User: The target is bacterial tRNA-specific adenosine deaminase.

Target sequence: MKQFFMKLALEEAKKALETGDVPIGCVITYRGEVIAKDHNRVEEFSDPTAHAEILAISTAGRKIGVKNLRECEIYVTLEPCPMCAGAIALAGFKKLYFGAFNLKHGAVANRFFIAEEYKIPWEHIPCKECENLLKEFFKGVRKGEF

Starting minibinder: SKAFYVRIARRFLAEARRDGESPAIIRAFEIDVRIFELRLRLAQARERGASPGEIAELERLLREAEAEDEAHEEEHGF

Co-folded model of the target and the binder:
Amino acid sequence: MKQFFMKLALEEAKKALETGDVPIGCVITYRGEVIAKDHNRVEEFSDPTAHAEILAISTAGRKIGVKNLRECEIYVTLEPCPMCAGAIALAGFKKLYFGAFNLKHGAVANRFFIAEEYKIPWEHIPCKECENLLKEFFKGVRKGEF
Amino acid sequence: SKAFYVRIARRFLAEARRDGESPAIIRAFEIDVRIFELRLRLAQARERGASPGEIAELERLLREAEAEDEAHEEEHGF
């Protein structure tokens, strides 16, 4: 199942390309069912906080009608930044999965260790397509915009 | 819908085979297809008022497939 949900997050990430957004996707599951999915919409919404994780968390909370998501799992194509890792931690997710490491801004396993600090279990699911999608995006837009 | 998940799972399996993914990755998608197909069959059986015996057999098969998924993830990490 992990590969299925990560690949679904990857397909969501590809939709961000339609608006010139960085191709990052997020899927939230509740008891093995997808309850929310979204992609980066920073450019689309002119909103620097419109990350895939933030949008998906907001939708999931409204859909299941609870303030915390402790029965939910979250799949993200890129290691969350500090903002999103903080949101994931405070939402209390059962587990976090990510496809690619974020060496510059990653807040789970690289620059900060927010998931560990808040006792959110996490796992890296190797996703070469997730890495390649980001690489190709930045070739087209000039590198360093992250 | 449960039929939607079956279609997506079958597509992912076909893509993994076409792209020459490892046997372990292909098997993970095969197990996913089996789980989603069983979930659909169980939902359909319940909707048509199938016998308790038919429902129990589908539930047993689904638990076996979910156990296989868990064992495969433990062995391979996915």

All structures and outcomes here are computed predictions, not measurements.

Comment on whether the binder mutations F4M and I8D favour or disfavour predicted binding.

Model: They favour predicted binding, and this mutant becomes the working design. Binder position 4 makes no lasting contact as either residue. Ile8 lies against target Phe4 and Leu8, while Asp8 keeps only Phe4. Binder Lys2 gains a salt bridge to target Glu33, which may help, and binder Phe29 leaves target Lys7. Neither mutation can be credited alone.

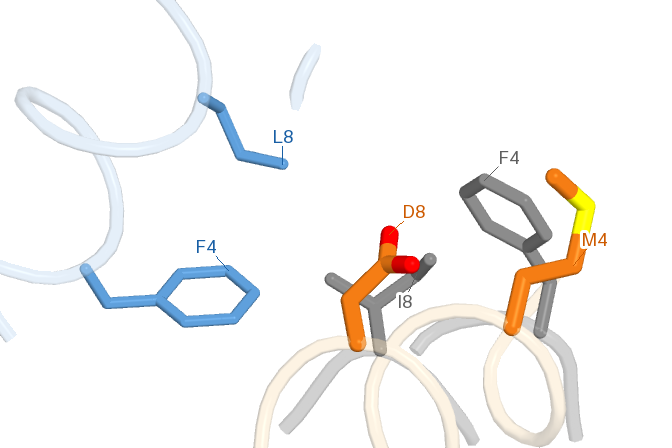
I8D and F4M beside target Phe4 and Leu8, with old side chains gray, new ones orange and target residues blue. Here and below, any dashes link polar atoms that lie close in one sampled model; the text follows the consensus of the predictions, so the two can differ.

User: D32F with D69Y: keep or toss?

Model: Toss; predicted binding worsens sharply, and the mutant has no reliable placement. In the working design, binder Asp32 and Asp69 both hydrogen-bond to the backbone of target Met1. Large aromatic rings may crowd this end of the target's chain, besides removing the carboxylates.

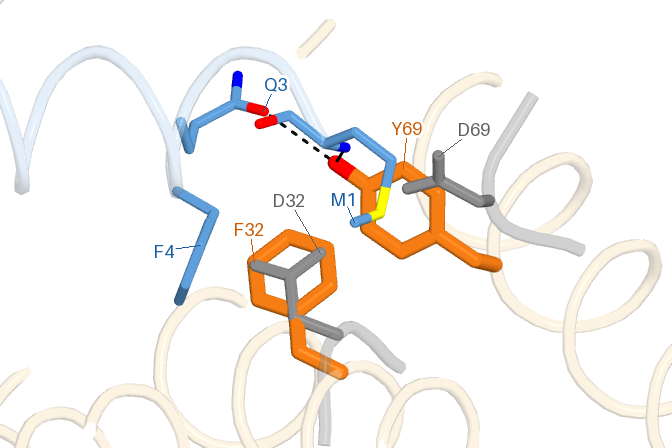
D32F and D69Y with target Met1, Gln3 and Phe4.

User: With D8V, R11Y and E73V, is predicted binding stronger or weaker?

Model: Much weaker in the prediction, which leaves the pose uncertain. Binder Asp8 normally meets target Phe4, Arg11 pairs with target Glu11, and Glu73 hydrogen-bonds to the backbone of target Met1 and Lys2. Valine's side chain cannot form such bonds and tyrosine lacks arginine's charge, but the blame cannot be apportioned.

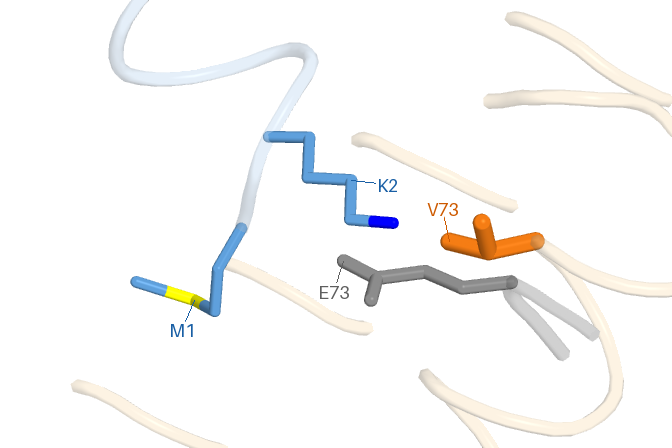
E73V with target Met1 and Lys2.

User: Say whether F29N with F36Y raises predicted binding.

Model: It doesn't; it lowers predicted binding. Binder Phe29 rests on target Gln3, a contact the smaller Asn29 gives up. Tyr36 meets target Met1 and Phe4 just as Phe36 does. Elsewhere, binder Lys2 loses target Glu33 and binder Tyr5 lies less snugly by target Val34, suggesting a slight shift in fit.

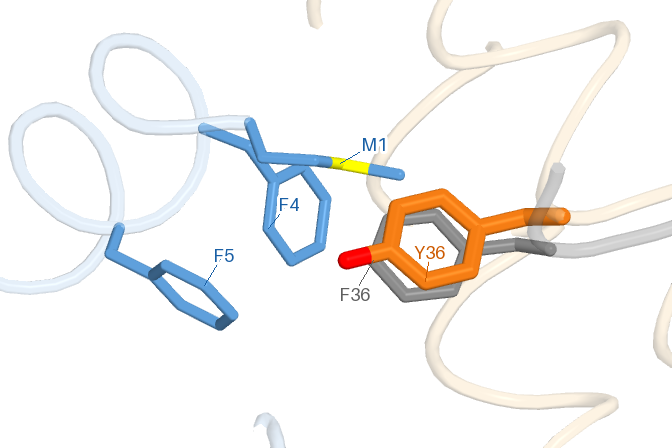
F36Y with target Met1, Phe4 and Phe5.

User: How would I25K and F78L change engagement with the target?

Model: They strengthen predicted engagement, and both join the working design. Binder position 25 only grazes target Gln3, before and after. Phe78 lies against that glutamine, whereas Leu78 just brushes it and target Lys2. Binder Phe29 regains target Lys7, but binder Glu73 loses its hydrogen bond to target Met1. These contacts don't clearly explain the gain.

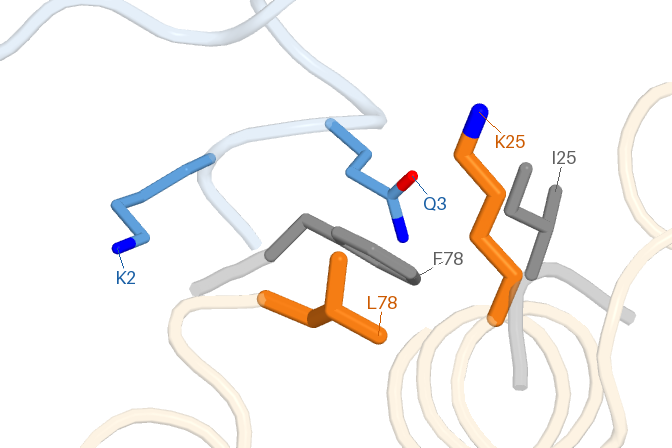
F78L and I25K with target Lys2 and Gln3.

User: Does the Y5K, R11Q, K25D mutant lose or gain predicted affinity relative to the working design?

Model: It loses a great deal of predicted affinity, and no dependable pose emerges. Binder Tyr5 covers target Phe4 and Val34 and hydrogen-bonds to the Val34 backbone, so a charged lysine is plausibly a poor substitute. However, Gln11 also removes the charge that pairs with target Glu11, and Asp25 reverses one near target Gln3.

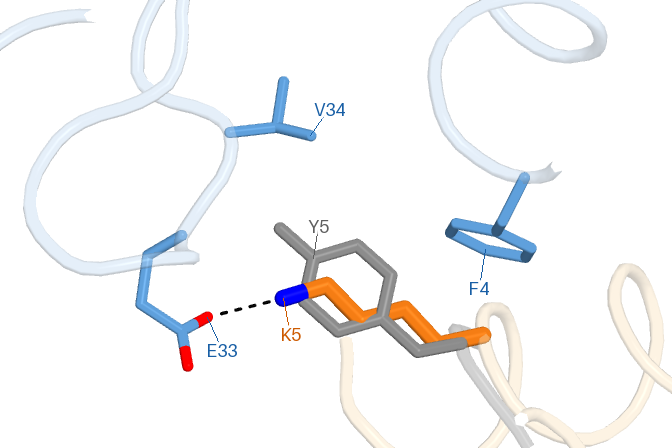
Y5K with target Phe4, Glu33 and Val34.

User: Do F12Y and F36Y favour or disfavour binding?

Model: They strongly disfavour predicted binding. Binder Phe12 spans target Phe4, Lys7, Leu8 and Glu11; Tyr12 lets go of Glu11. Tyr36 retains target Met1 and Phe4. Binder Tyr5 gains target Leu8 but loses its hydrogen bond to Val34, and binder Lys2 parts from target Glu33. The added hydroxyls may sit poorly in these largely nonpolar surroundings.

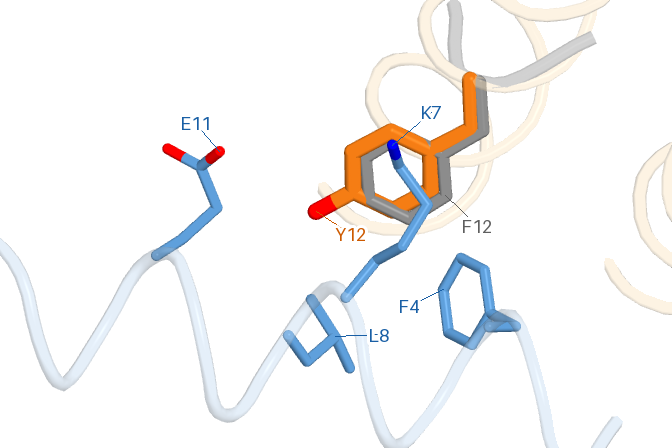
F12Y with target Phe4, Lys7, Leu8 and Glu11.

User: A9E with L78W: keep or toss?

Model: Toss; predicted binding falls steeply, and the mutant cannot be placed with confidence. Binder Ala9 sits against target Phe4, where a longer, charged glutamate probably fits badly. Tryptophan also adds bulk where binder Leu78 skims target Lys2 and Gln3, so either could be responsible.

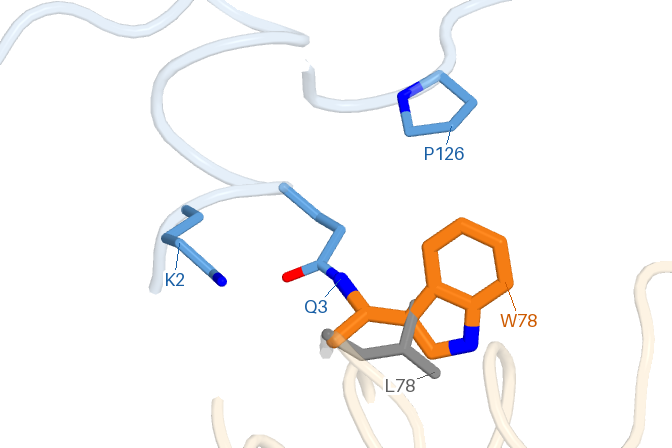
L78W with target Lys2, Gln3 and Pro126.

User: Is binding stronger or weaker with R11L and E73S?

Model: Neither; predicted binding is about equal, and the working design stays. Binder Leu11 gives up Arg11's salt bridge to target Glu11. Ser73 replaces Glu73's packing and salt bridge with a hydrogen bond to the same target residue, Lys2. Neither salt bridge appears essential, although the two mutations could offset each other.

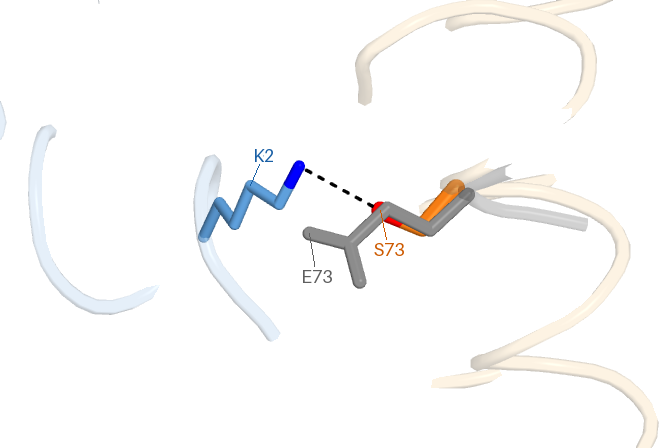
E73S with target Lys2.

User: Say whether combining F12Y, E15D and D69A raises predicted binding.

Model: It doesn't; predicted binding drops. Binder Tyr12 hydrogen-bonds to target Glu11 but loses Phe12's contact with Leu8. Asp15, shorter than glutamate, no longer forms the salt bridge to target Lys7, and Ala69 gives up the hydrogen bond to target Met1. The new bonds, including one from the binder's Gly77 backbone to target Lys2, apparently don't compensate.

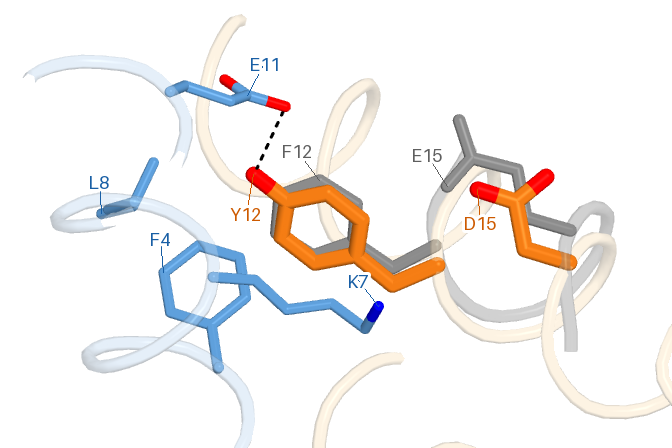
F12Y and E15D with target Phe4, Lys7, Leu8 and Glu11.

User: How would E73Y and L78F change engagement?

Model: They leave predicted engagement about unchanged, so neither is kept. Binder Tyr73 loses the salt bridge to target Lys2 but still leans on it, and reaches target Glu123 with a hydrogen bond. Phe78 settles against target Gln3 more fully than Leu78, and binder Asp69 nestles against target Met1. Extra contact here brings no net benefit.

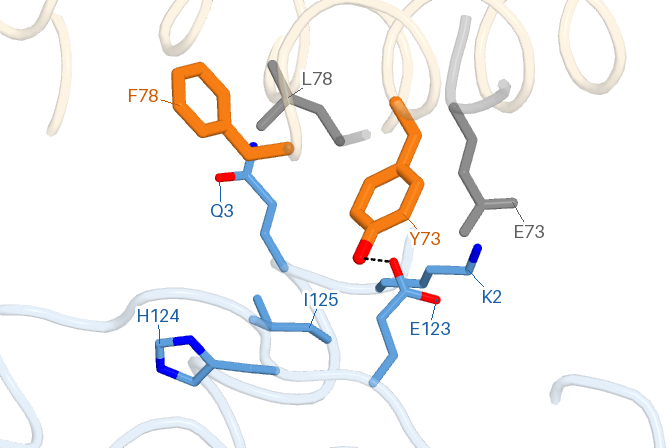
E73Y and L78F with target Lys2, Gln3, Glu123, His124 and Ile125.

User: Does the K2F, K25W mutant lose or gain affinity?

Model: It loses predicted affinity. Binder Phe2 lies against target Glu33 in place of Lys2's salt bridge, and Trp25 rests on target Gln3, which Lys25 only grazes. Both rings find polar partners, which may offer little reward for added hydrophobic surface.

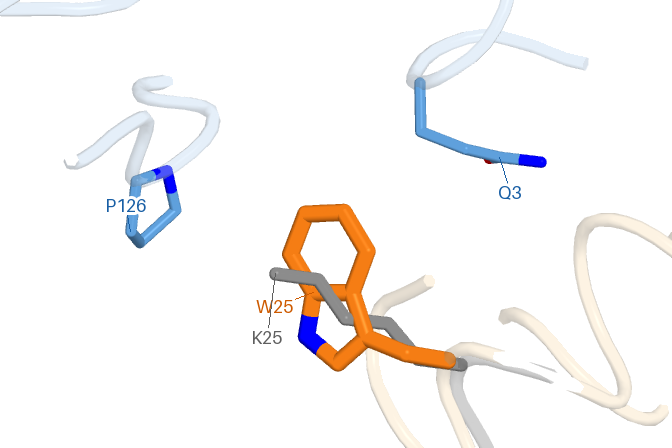
K25W with target Gln3 and Pro126.

User: Comment on whether A9S, R11F and E73R together favour or disfavour binding.

Model: They heavily disfavour predicted binding. Binder Ser9 keeps Ala9's contact with target Phe4 but brings a hydroxyl to it. Phe11 drops the salt bridge to target Glu11. Arg73 hardly reaches target Lys2, Glu73's salt-bridge partner, and may be repelled by it. Binder Glu15 also ends up near the like-charged target Glu129.

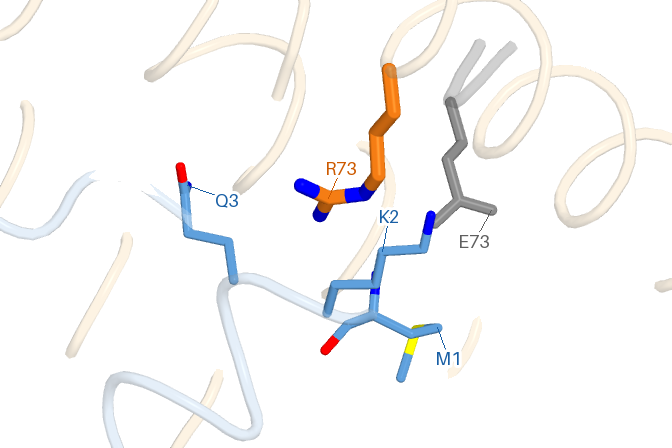
E73R with target Met1, Lys2 and Gln3.

User: R11E with R39K: keep or toss?

Model: Toss; predicted binding is far worse. The binder's new Glu11 loses Arg11's salt bridge to target Glu11. Since leucine is tolerated here in an earlier mutant, repulsion may matter more than the missing bridge. Binder position 39 stays marginal, shifting from target Met1 and Gly32 to Gly32 and Glu33. Binder Asp8 gains target Leu8, but Phe29 leaves target Gln3 and Lys7, and Glu15 nears target Glu129.

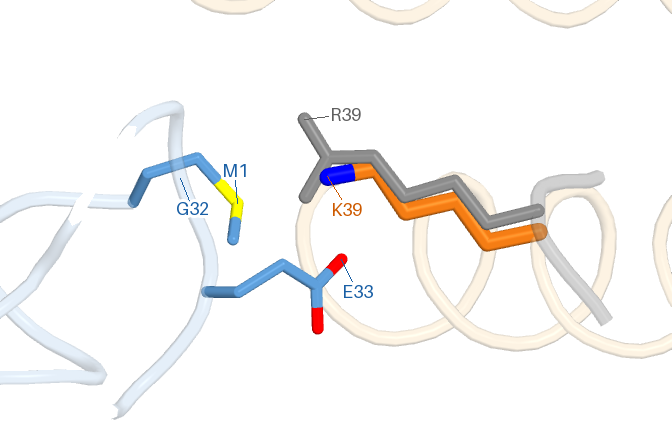
R39K with target Met1, Gly32 and Glu33.

User: With K2A, D32A and F36T, is binding stronger or weaker?

Model: Stronger, as predicted, and this becomes the working design. Binder Ala32 trades Asp32's hydrogen bond and packing at target Met1 for contact with Phe4. Thr36 keeps target Phe4 but not Met1, and Ala2 gives up the salt bridge to target Glu33, which binder Arg39 now touches. Binder Tyr5 loses its hydrogen bond to target Val34, Asp8 leaves target Phe4, and both reach target Leu8. Smaller side chains may let the binder settle better around Phe4, though no mutation is isolated.

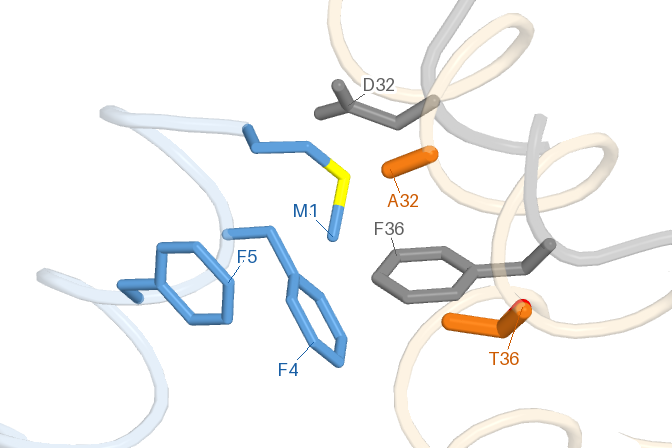
D32A and F36T with target Met1, Phe4 and Phe5.

User: Say whether E74R with E75K raises predicted binding.

Model: It does raise predicted binding, and both enter the working design. Neither position, in the binder's third helix, holds a lasting target contact before or after, and binder Leu78 loses contact with target Gln3. The contacts don't explain the gain; an indirect effect of the charge reversal is possible.

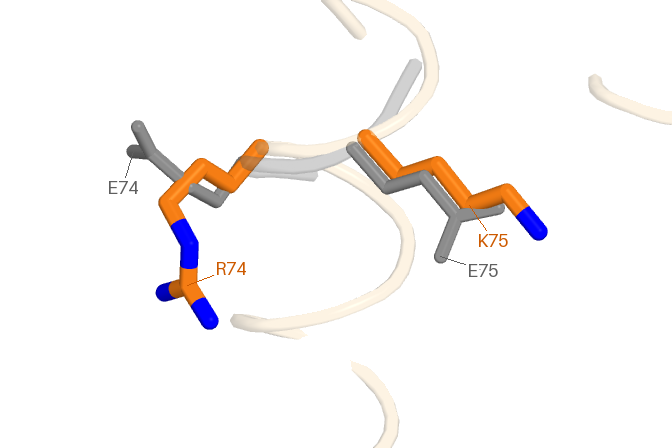
E74R and E75K, with no target residue close enough to be drawn.

User: How would F12M and E73K change engagement?

Model: They greatly weaken predicted engagement, leaving no trustworthy pose, so the working design stands. Flexible methionine may not replace binder Phe12's flat ring across target Phe4, Lys7, Leu8 and Glu11. Lys73 puts a positive charge where binder Glu73 lies against target Lys2 and accepts hydrogen bonds from the Met1 and Lys2 backbone.

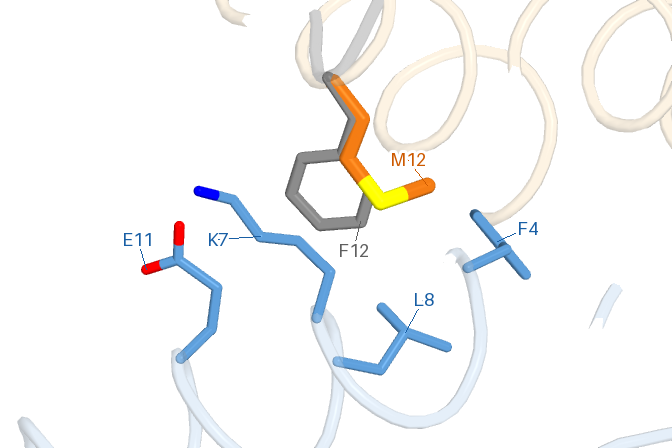
F12M laid onto the earlier design's pose, with target Phe4, Lys7, Leu8 and Glu11.

User: Which design is best overall?

Model: The one carrying K2A, F4M, I8D, I25K, D32A, F36T, E74R, E75K and F78L. Its predicted binding is far better than the starting design's, and its interface is modelled with confidence.

Final sequence: SAAMYVRDARRFLAEARRDGESPAKIRAFEIAVRITELRLRLAQARERGASPGEIAELERLLREAEAEDEAHERKHGL

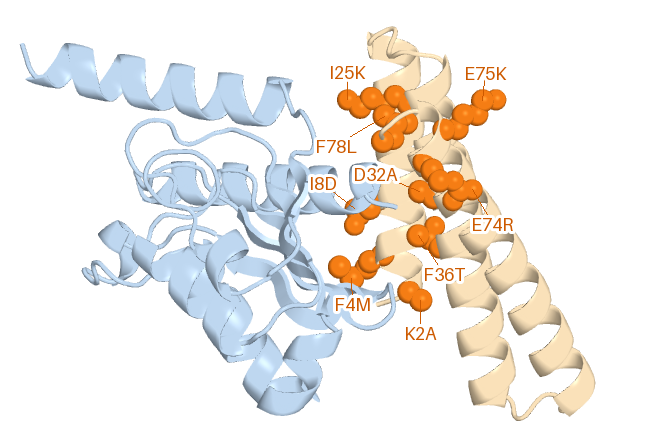
The whole final complex, with the target pale blue, the binder pale orange and side chains that differ from the start as orange spheres.

User: What does this target want from a binder?

Model: The predictions favour a close fit around Phe4 and Leu8 on the target's first helix. Binder Tyr5 and Phe12 cover both with aromatic rings, Tyr5 also reaching target Val34, while small Ala9, Ala32 and Thr36 surround Phe4. Binder Asp8 meets target Leu8, Phe29 meets Gln3, and Ile35 meets Met1.

Around this core, they favour complementary polar groups: binder Arg11 for target Glu11, Glu15 for Lys7, Arg39 for Glu33, and Asp69 and Glu73 for the backbone at the start of the target's chain. There is some latitude, as mutants with Leu11 and Ser73, or with Tyr73, hold level.

The predictions argue against replacing binder Tyr5, Ala9 or Phe12, and against tyrosine at 36, aromatic rings at 32 and 69, a negative charge at 11 or a positive one at 73. Every mutant changes several residues at once, so these preferences are inferences about combinations.